# Substitutions in a nanobody directed at a helix-turn-helix regulator

## The starting design

The starting design was a 120-residue nanobody, modelled against a helix-turn-helix transcriptional regulator from Bacillaceae, or possibly one domain of that protein. Every structure and effect described here came from comparing computer predictions of the complex, and none was measured.

Target sequence: MECYVNTWIDKRGYKKKWLADQLGVSDNVFSRWVNGRSIPSLENALRLAAILECRVEDLWKLSK

Starting nanobody, numbered sequentially along the chain rather than by an antibody scheme: QVQLQESGGGSVQAGGSLRLSCVASGSSISLLIVDWYRQAPGKQRELVAGIARSGTTNYGDFVKGRFTISRDNAKNTVYLQMDSLKPEDTAVYYCAALLLLARGRADRYWGHGTQVTVSS

Predicted complex (target, then binder):
């Protein structure tokens, strides 16, 4: 699975710490999502996609 | 249904100041994540500032302390105080709000925009 969360955060100009706060998760939990070391719950994935103005499929893609 | 109305745009000389207002209706502003964006002709929209439901703030790197976002819950209004304006700040400024709902739903609302023009 390919992770594009960091690319979209940079594109939108948000700070990671601020995004983690909006989702109610720790900076460490959020960092693990961004680095591809864990996958958020579906609810948090949908919320992050909404904040970043993209689809969940833009953030996490299955490998071809 | 949330509606957002921006005001306070206009023309100023470089070094001047403007204060933008975004008045919300249909929801309490305290339940919303509220952002200011800007878009100049031929450029992508970029984040200027945001204020969380908790009141914590976020700023785009280009702001460099020149702008301040604030919120007045009693007036259901978010403000963007813009100081030390530069010609490169010329753009249409949009207020946007995000309402996070249960089950991963979210609704996003946009104002119509207010023009800011900074002359050298």
């Amino acid at each position: 699975m390919e992770c594009y969360v960091n690319t979209w955060i940079d594109k939108r100009g948000y700070k990671k710490k601020w995004l983690a706060d909006q989702l109610g998760v720790s900076d460490n939990v959020f960092s693990r999502w961004v680095n591809g070391r864990s996958i958020p719950s579906l609810e948090n994935a949908l919320r992050l996609a909404a904040i970043l103005e993209c689809r969940v499929e833009d953030l996490w893609k299955l490998s071809k | 249904q949330v509606q957002l109305q921006e005001s306070g745009g206009g023309s100023v000389q470089a070094g001047g100041s403007l204060r933008l207002s975004c008045v919300a209706s249909g929801s309490s502003i305290s339940l919303l994540i509220v952002d200011w964006y800007r878009q100049a002709p031929g450029k992508q929209r970029e984040l200027v500032a945001g204020i969380a439901r908790s009141g914590t703030t976020n700023y785009g790197d280009f702001v460099k302390g020149r702008f301040t976002i604030s919120r007045d819950n009693a007036k259901n209004t978010v403000y963007l105080q813009m100081d030390s304006l530069k010609p490169e700040d010329t753009a249409v400024y949009y207020c946007a709000a995000l309402l996070l709902l249960a089950r991963g739903r979210a609704d996003r609302y946009w104002g119509h925009g207010t023009q800011v023009t900074v002359s050298s």

The nanobody lay across two helical patches of the target and their adjoining loops. At the first, binder I33 in CDR1 rested against target W18 and Q22, while A52 and N58 in CDR2 also touched that tryptophan. Binder D35 and Y37 hydrogen-bonded to target Y14, and binder T56 to target D21.

At the second patch, CDR3 placed L98 against target A50 and I51, and L100 against target R47. Salt bridges completed the interface, joining binder R45 and R108 to target E53, and binder D61 to target K15.

## S54K + L98F

With S54K in CDR2 and L98F in CDR3, the design was predicted to bind worse than the start, which was retained. Binder S54 had only grazed target D21, whereas L98 had nestled against target A50 and I51. The variant could not be placed reliably, so its contacts were unknown and neither substitution could be blamed individually.

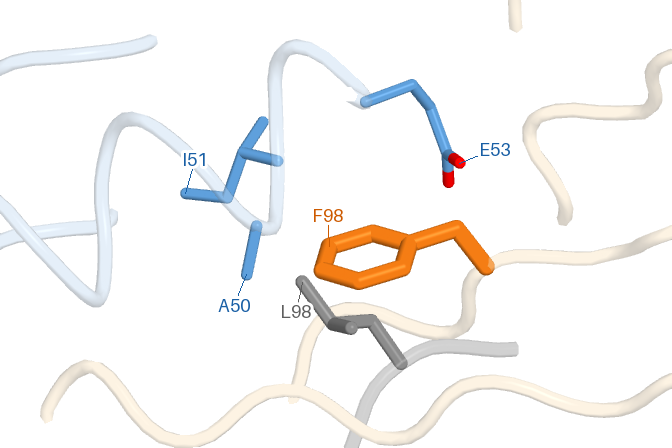
Binder L98F is shown with target A50, I51 and E53, with the old side chain in gray, the new one in orange and the target residues in blue. Dashes in these pictures mark polar contacts in a single prediction; the text follows the consensus of the predictions, so the two can differ.

## R53Y

R53Y left predicted affinity about the same and was not adopted. In CDR2, the arginine had hydrogen-bonded to the backbone of target Q22, but it also lay near the like charge of target R47. Removing a bond and a repulsion together may have been an even trade, although the variant's position was too uncertain to confirm this.

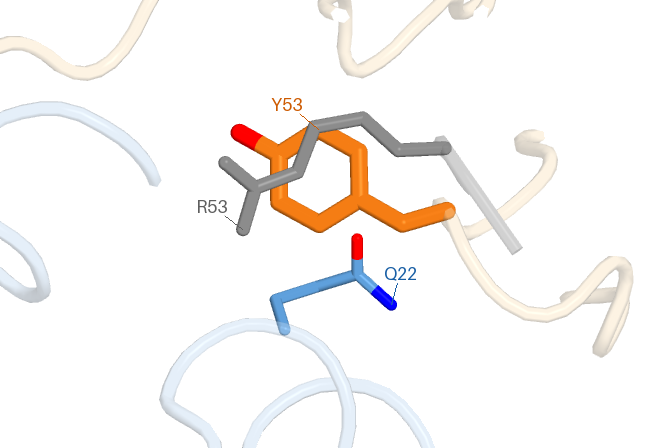
Binder R53Y is shown with target Q22.

## N58R + L98Y

The pair N58R + L98Y gave a predicted loss, and the starting design stayed in place. Binder N58 had touched target W18 and hydrogen-bonded to the backbone of target K15. Arginine might have been repelled by that lysine, or tyrosine might have crowded target A50 and I51. No dependable model of the complex emerged to test either idea.

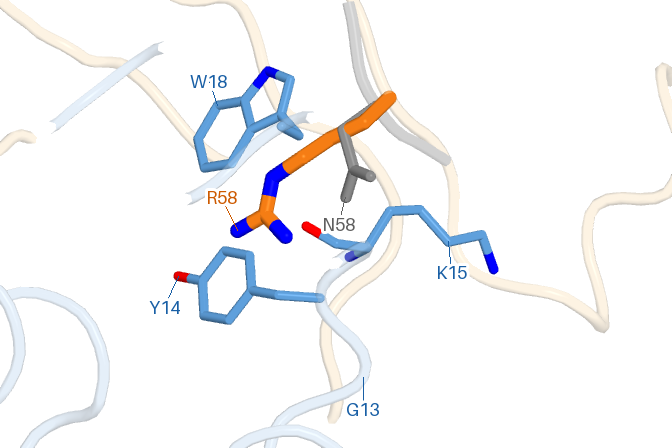
Binder N58R, with the variant laid onto the earlier design's pose, is shown with target G13, Y14, K15 and W18.

## L98F + G104L

Combining L98F and G104L in CDR3 was predicted to diminish binding, so both were dropped. Binder G104 had only skimmed target E43, L46 and R47, and the new contacts could not be established. Each design with an aromatic residue at 98 had now fared worse, suggesting limited room beside target A50 and I51, but each had also carried another substitution.

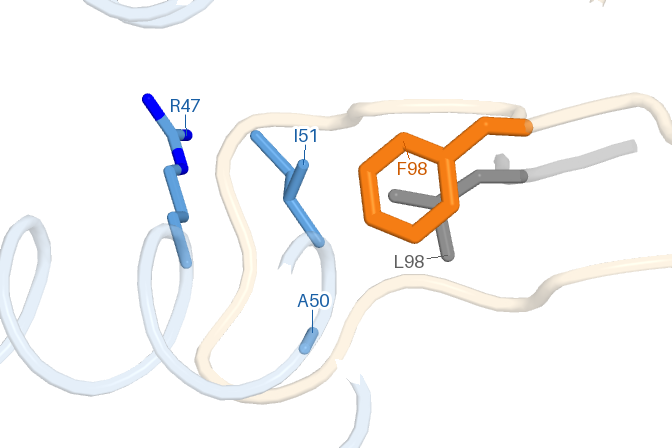
Binder L98F is shown with target R47, A50 and I51.

## L100R

L100R was predicted to be harmful and was set aside. The CDR3 leucine had lain against target R47, whose side chain offers a nonpolar stem but ends in a positive charge. A second arginine there could plausibly have caused repulsion, though the variant's placement remained unresolved.

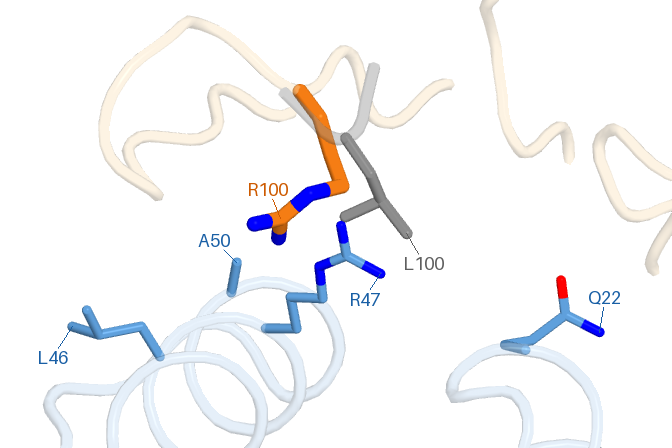
Binder L100R is shown with target Q22, L46, R47 and A50.

## D35F

Predicted affinity was higher with D35F, and this became the best design so far. The CDR1 aspartate had made a hydrogen bond to target Y14, whereas phenylalanine lay against both Y14 and W18. Elsewhere, binder Y37 gained a hydrogen bond to target E53, and binder T56 gained one to target W18.

Burying a carboxylate means stripping away its water, a cost that one hydrogen bond may not repay. A nonpolar side chain probably suited these two aromatic neighbours better.

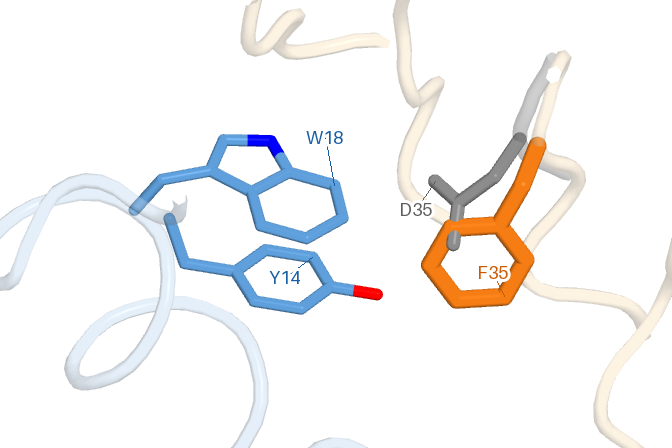
Binder D35F is shown with target Y14 and W18.

## I33S

Added to the D35F design, I33S was predicted to bind worse and was not kept. Serine formed a hydrogen bond to target Q22 but gave up isoleucine's close fit against W18 and Q22. Binder N58 gained contact with target K15, while the Y37 bond to target E53 and the L98 contact with target A50 disappeared. The new bond apparently could not replace the lost nonpolar surface.

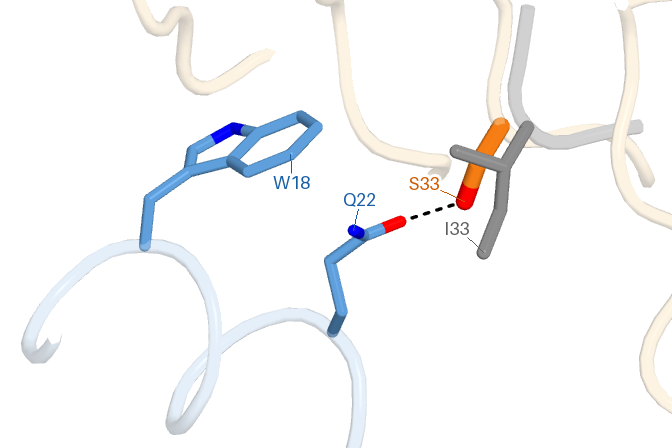
Binder I33S is shown with target W18 and Q22.

## F35Y

F35Y brought a predicted loss, so phenylalanine remained. Tyrosine still touched target Y14 and W18, but binder T56 lost its hydrogen bond to target W18, and binder R108 lost its salt bridge to target E53. The added hydroxyl may have been awkward to accommodate in this nonpolar site, shifting the interface around it.

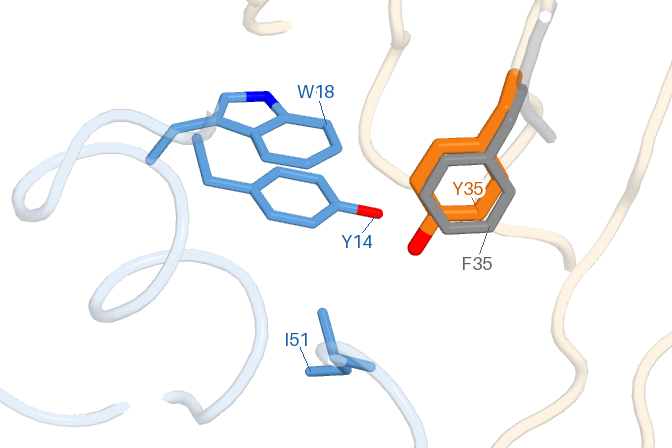
Binder F35Y is shown with target Y14, W18 and I51.

## F35L

F35L was predicted to be harmless, but it offered no advantage over the best design so far and was not adopted. Leucine kept the contact with target W18 and lost that with Y14, while binder L98 slipped away from target A50. Taken with the aspartate and tyrosine results, this suggested that position 35 needed nonpolar character more than an aromatic ring.

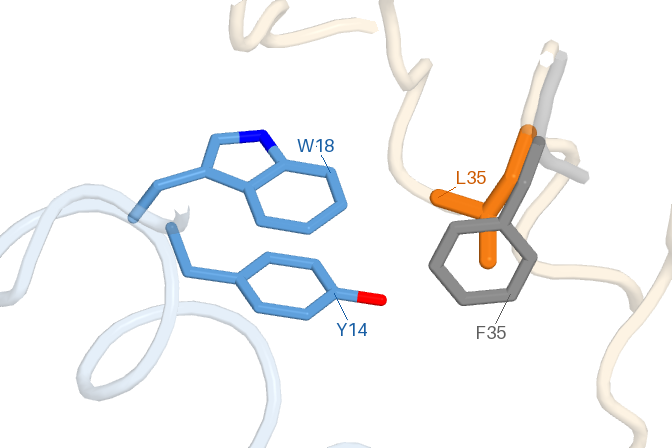
Binder F35L is shown with target Y14 and W18.

## G104A

Predicted binding was essentially unchanged by G104A, and glycine was retained. Glycine had only brushed target E43 and L46, and alanine made no consistent contact. Binder Y59 lost a backbone hydrogen bond to target K15, and binder L98 lost contact with target A50, without evident cost. Position 104 appeared to be peripheral.

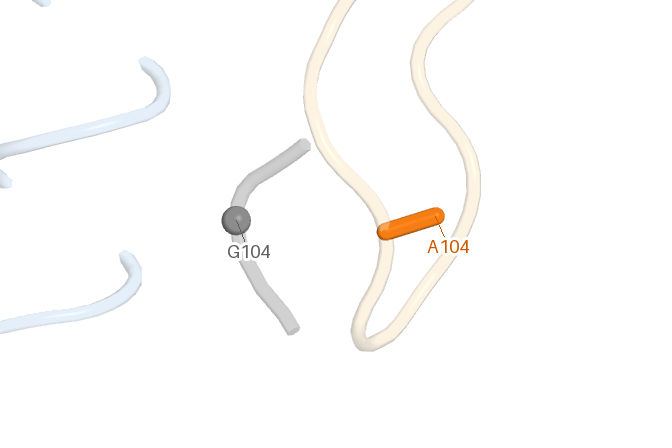
Binder G104A is shown with the old binder laid onto the new pose and no target residue close enough to be drawn.

## I33P + Y59K

Predicted affinity was far lower with I33P + Y59K, and the pair was discarded. Binder I33 had covered target W18 and Q22, while Y59 in CDR2 had bonded through its backbone to target K15. Proline restricts the backbone and might have distorted CDR1, and lysine brought a positive charge into the neighbourhood of K15. The variant could not be positioned with confidence, and the two effects could not be separated.

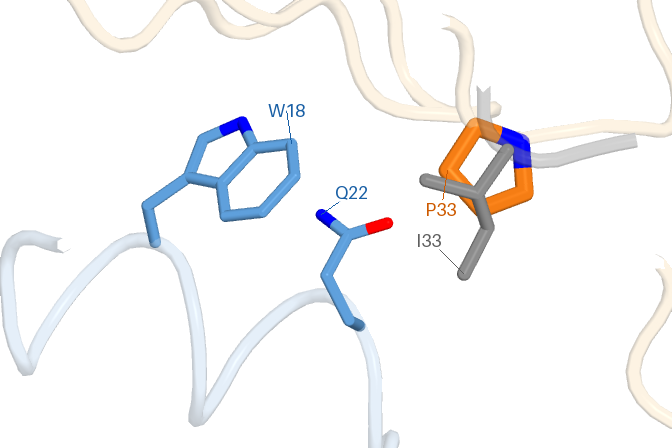
Binder I33P is shown with target W18 and Q22.

## S54A

S54A was predicted to diminish binding, so serine stayed. In the D35F design, binder S54 hydrogen-bonded to target D21. Alanine made no lasting contact, and nearby binder T56 also lost its bonds to target W18 and D21. The serine hydroxyl therefore seemed to support a small polar network around the exposed aspartate.

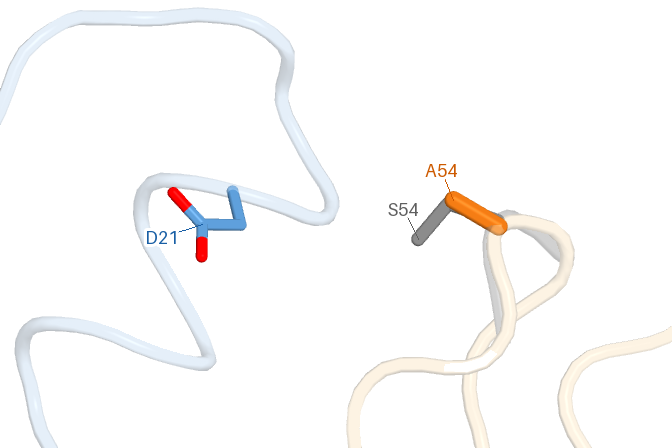
Binder S54A is shown with target D21.

## L100F

L100F was predicted to boost binding and joined D35F in the best design so far. By this stage, leucine made only glancing contact with target R47. Phenylalanine lay against R47 and also reached target I51. Its broad, uncharged face probably suited both the arginine and the nonpolar isoleucine, consistent with the earlier predicted loss when this position carried a positive charge.

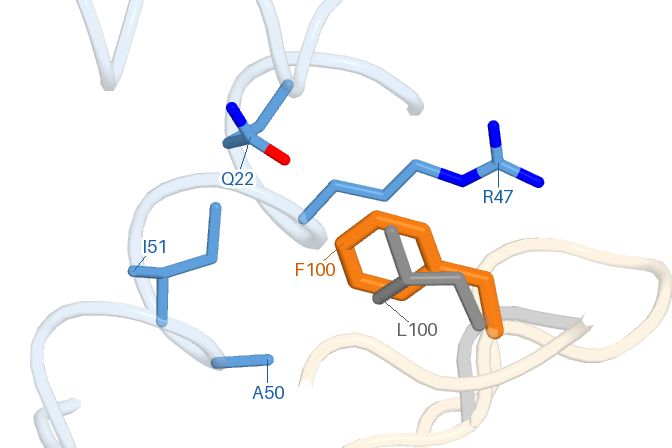
Binder L100F is shown with target Q22, R47, A50 and I51.

## A52G + N58L

Together, A52G + N58L in CDR2 produced a large predicted gain, and both were carried forward. Alanine had pressed against target W18, whereas glycine only lightly touched W18 and Q22. At position 58, leucine kept the contacts with target Y14 and W18 and replaced the hydrogen bond to the K15 backbone with nonpolar contact.

Binder T56 settled against target D21 and gained a hydrogen bond to target Q22, and the backbone of binder L101 bonded to target R47. The bonds from binder Y37 to target E53 and from binder T56 to target W18 were lost. CDR2 appeared to have reseated itself, but this design alone could not show which substitution was responsible.

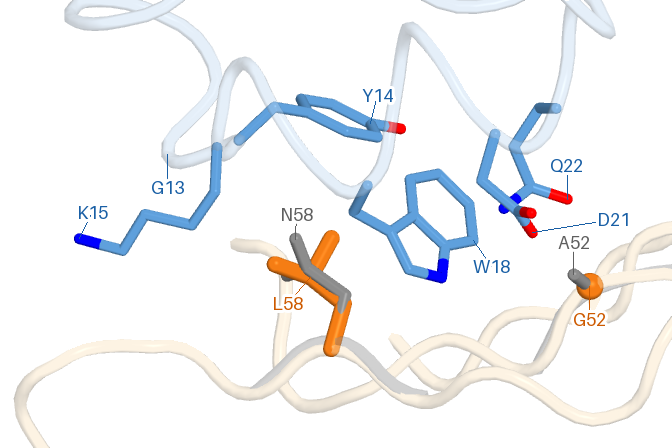
Binder N58L and A52G are shown with target G13, Y14, K15, W18, D21 and Q22.

## I33S in the G52 background

Introduced into this new best design so far, I33S gave a large predicted loss and was again rejected. Serine scarcely reached target Q22 and left W18 untouched. Binder R53 gained a hydrogen bond to the backbone of target Q22, which evidently did not compensate. Results in two backgrounds thus pointed to a need for nonpolar bulk at position 33.

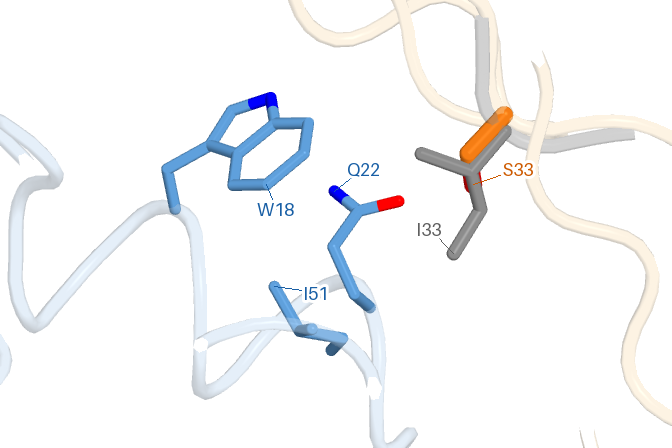
Binder I33S is shown with target W18, Q22 and I51.

## L58N

The reversion L58N made little difference to predicted affinity, and leucine was retained. Asparagine touched target Y14 and W18 and recovered its hydrogen bond to the K15 backbone. The bonds from binder Y37 to target E53 and from binder T56 to target W18 also returned.

Because this design kept G52 without L58, it indicated that A52G had supplied most of the pair's predicted gain.

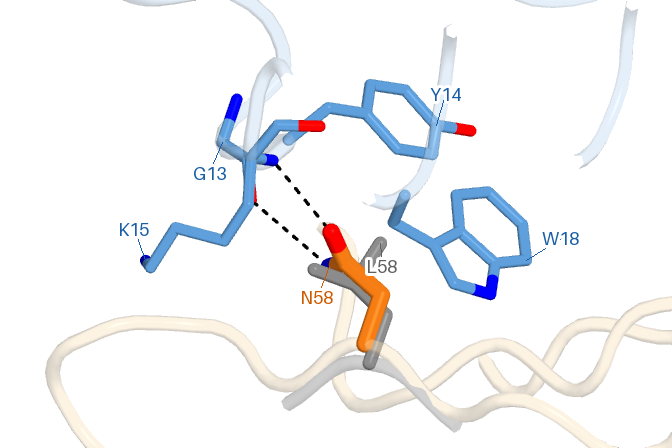
Binder L58N is shown with target G13, Y14, K15 and W18.

## F100L

With the reversion F100L, predicted affinity was lower, so phenylalanine stayed. Leucine still lay against target R47 but no longer reached I51, while binder R53 gained a hydrogen bond to the backbone of target Q22. This supported the inference that the ring was useful because it spanned R47 and I51.

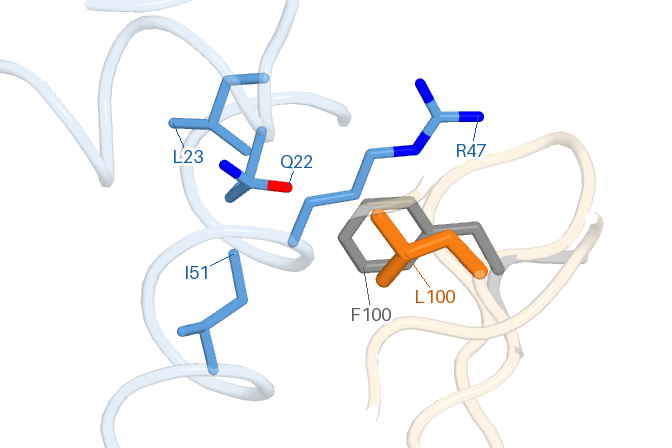
Binder F100L is shown with target Q22, L23, R47 and I51.

## G52N

G52N was predicted to bind far worse, and glycine was kept. Asparagine itself made more contacts, resting against target W18 and Q22 and hydrogen-bonding to D21 and Q22. However, binder S54 lost its bond to target D21, and binder T56 lost both its close fit against D21 and its bond to Q22.

With glycine favored over both alanine and asparagine, a side chain here probably kept the rest of CDR2 from seating well. A residue can gain contacts at its neighbours' expense.

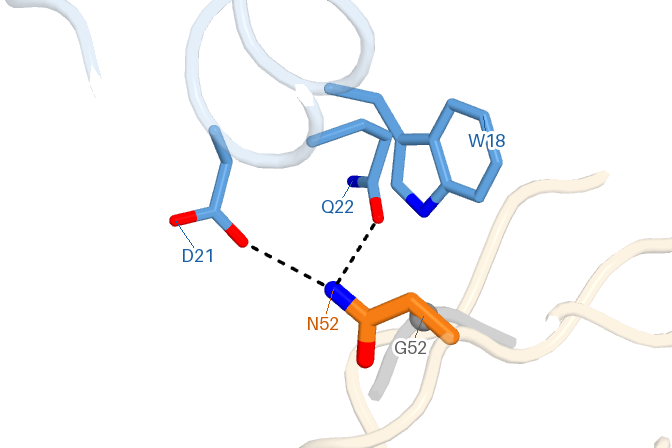
Binder G52N is shown with target W18, D21 and Q22.

## The final design

The best design overall carried D35F + A52G + N58L + L100F. It was predicted to bind far better than the start, and its interface was modelled with confidence.

Final sequence: QVQLQESGGGSVQAGGSLRLSCVASGSSISLLIVFWYRQAPGKQRELVAGIGRSGTTLYGDFVKGRFTISRDNAKNTVYLQMDSLKPEDTAVYYCAALLFLARGRADRYWGHGTQVTVSS

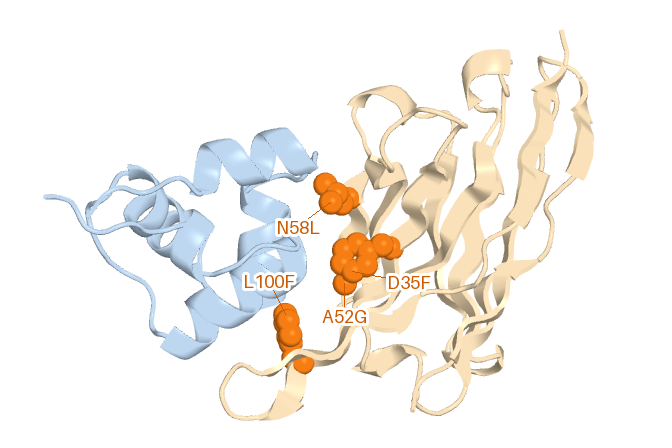
The whole final complex is shown with the target in pale blue, the binder in pale orange and the side chains that differ from the start as orange spheres.

## What this target wants from a binder

The predictions favored nonpolar cover for target Y14 and W18, with isoleucine at binder position 33 and phenylalanine or leucine at 35. Position 58 accepted leucine or asparagine. Around target D21 and Q22, they favored glycine at binder position 52, which seemed to let the hydroxyl-bearing S54 and T56 form their hydrogen bonds.

On the second patch, the favored arrangement put binder F100 across target R47 and I51, with binder L98 against A50 and I51. The salt bridges from binder R45 and R108 to target E53, and from binder D61 to target K15, were present in the final design, although these residues were never substituted.

The predictions argued against serine at binder position 33, aspartate or tyrosine at 35, alanine and especially asparagine at 52, removal of the hydroxyl at 54, and arginine at 100. Aromatic residues at 98 and proline at 33 also looked unpromising, but they were tried only alongside other substitutions.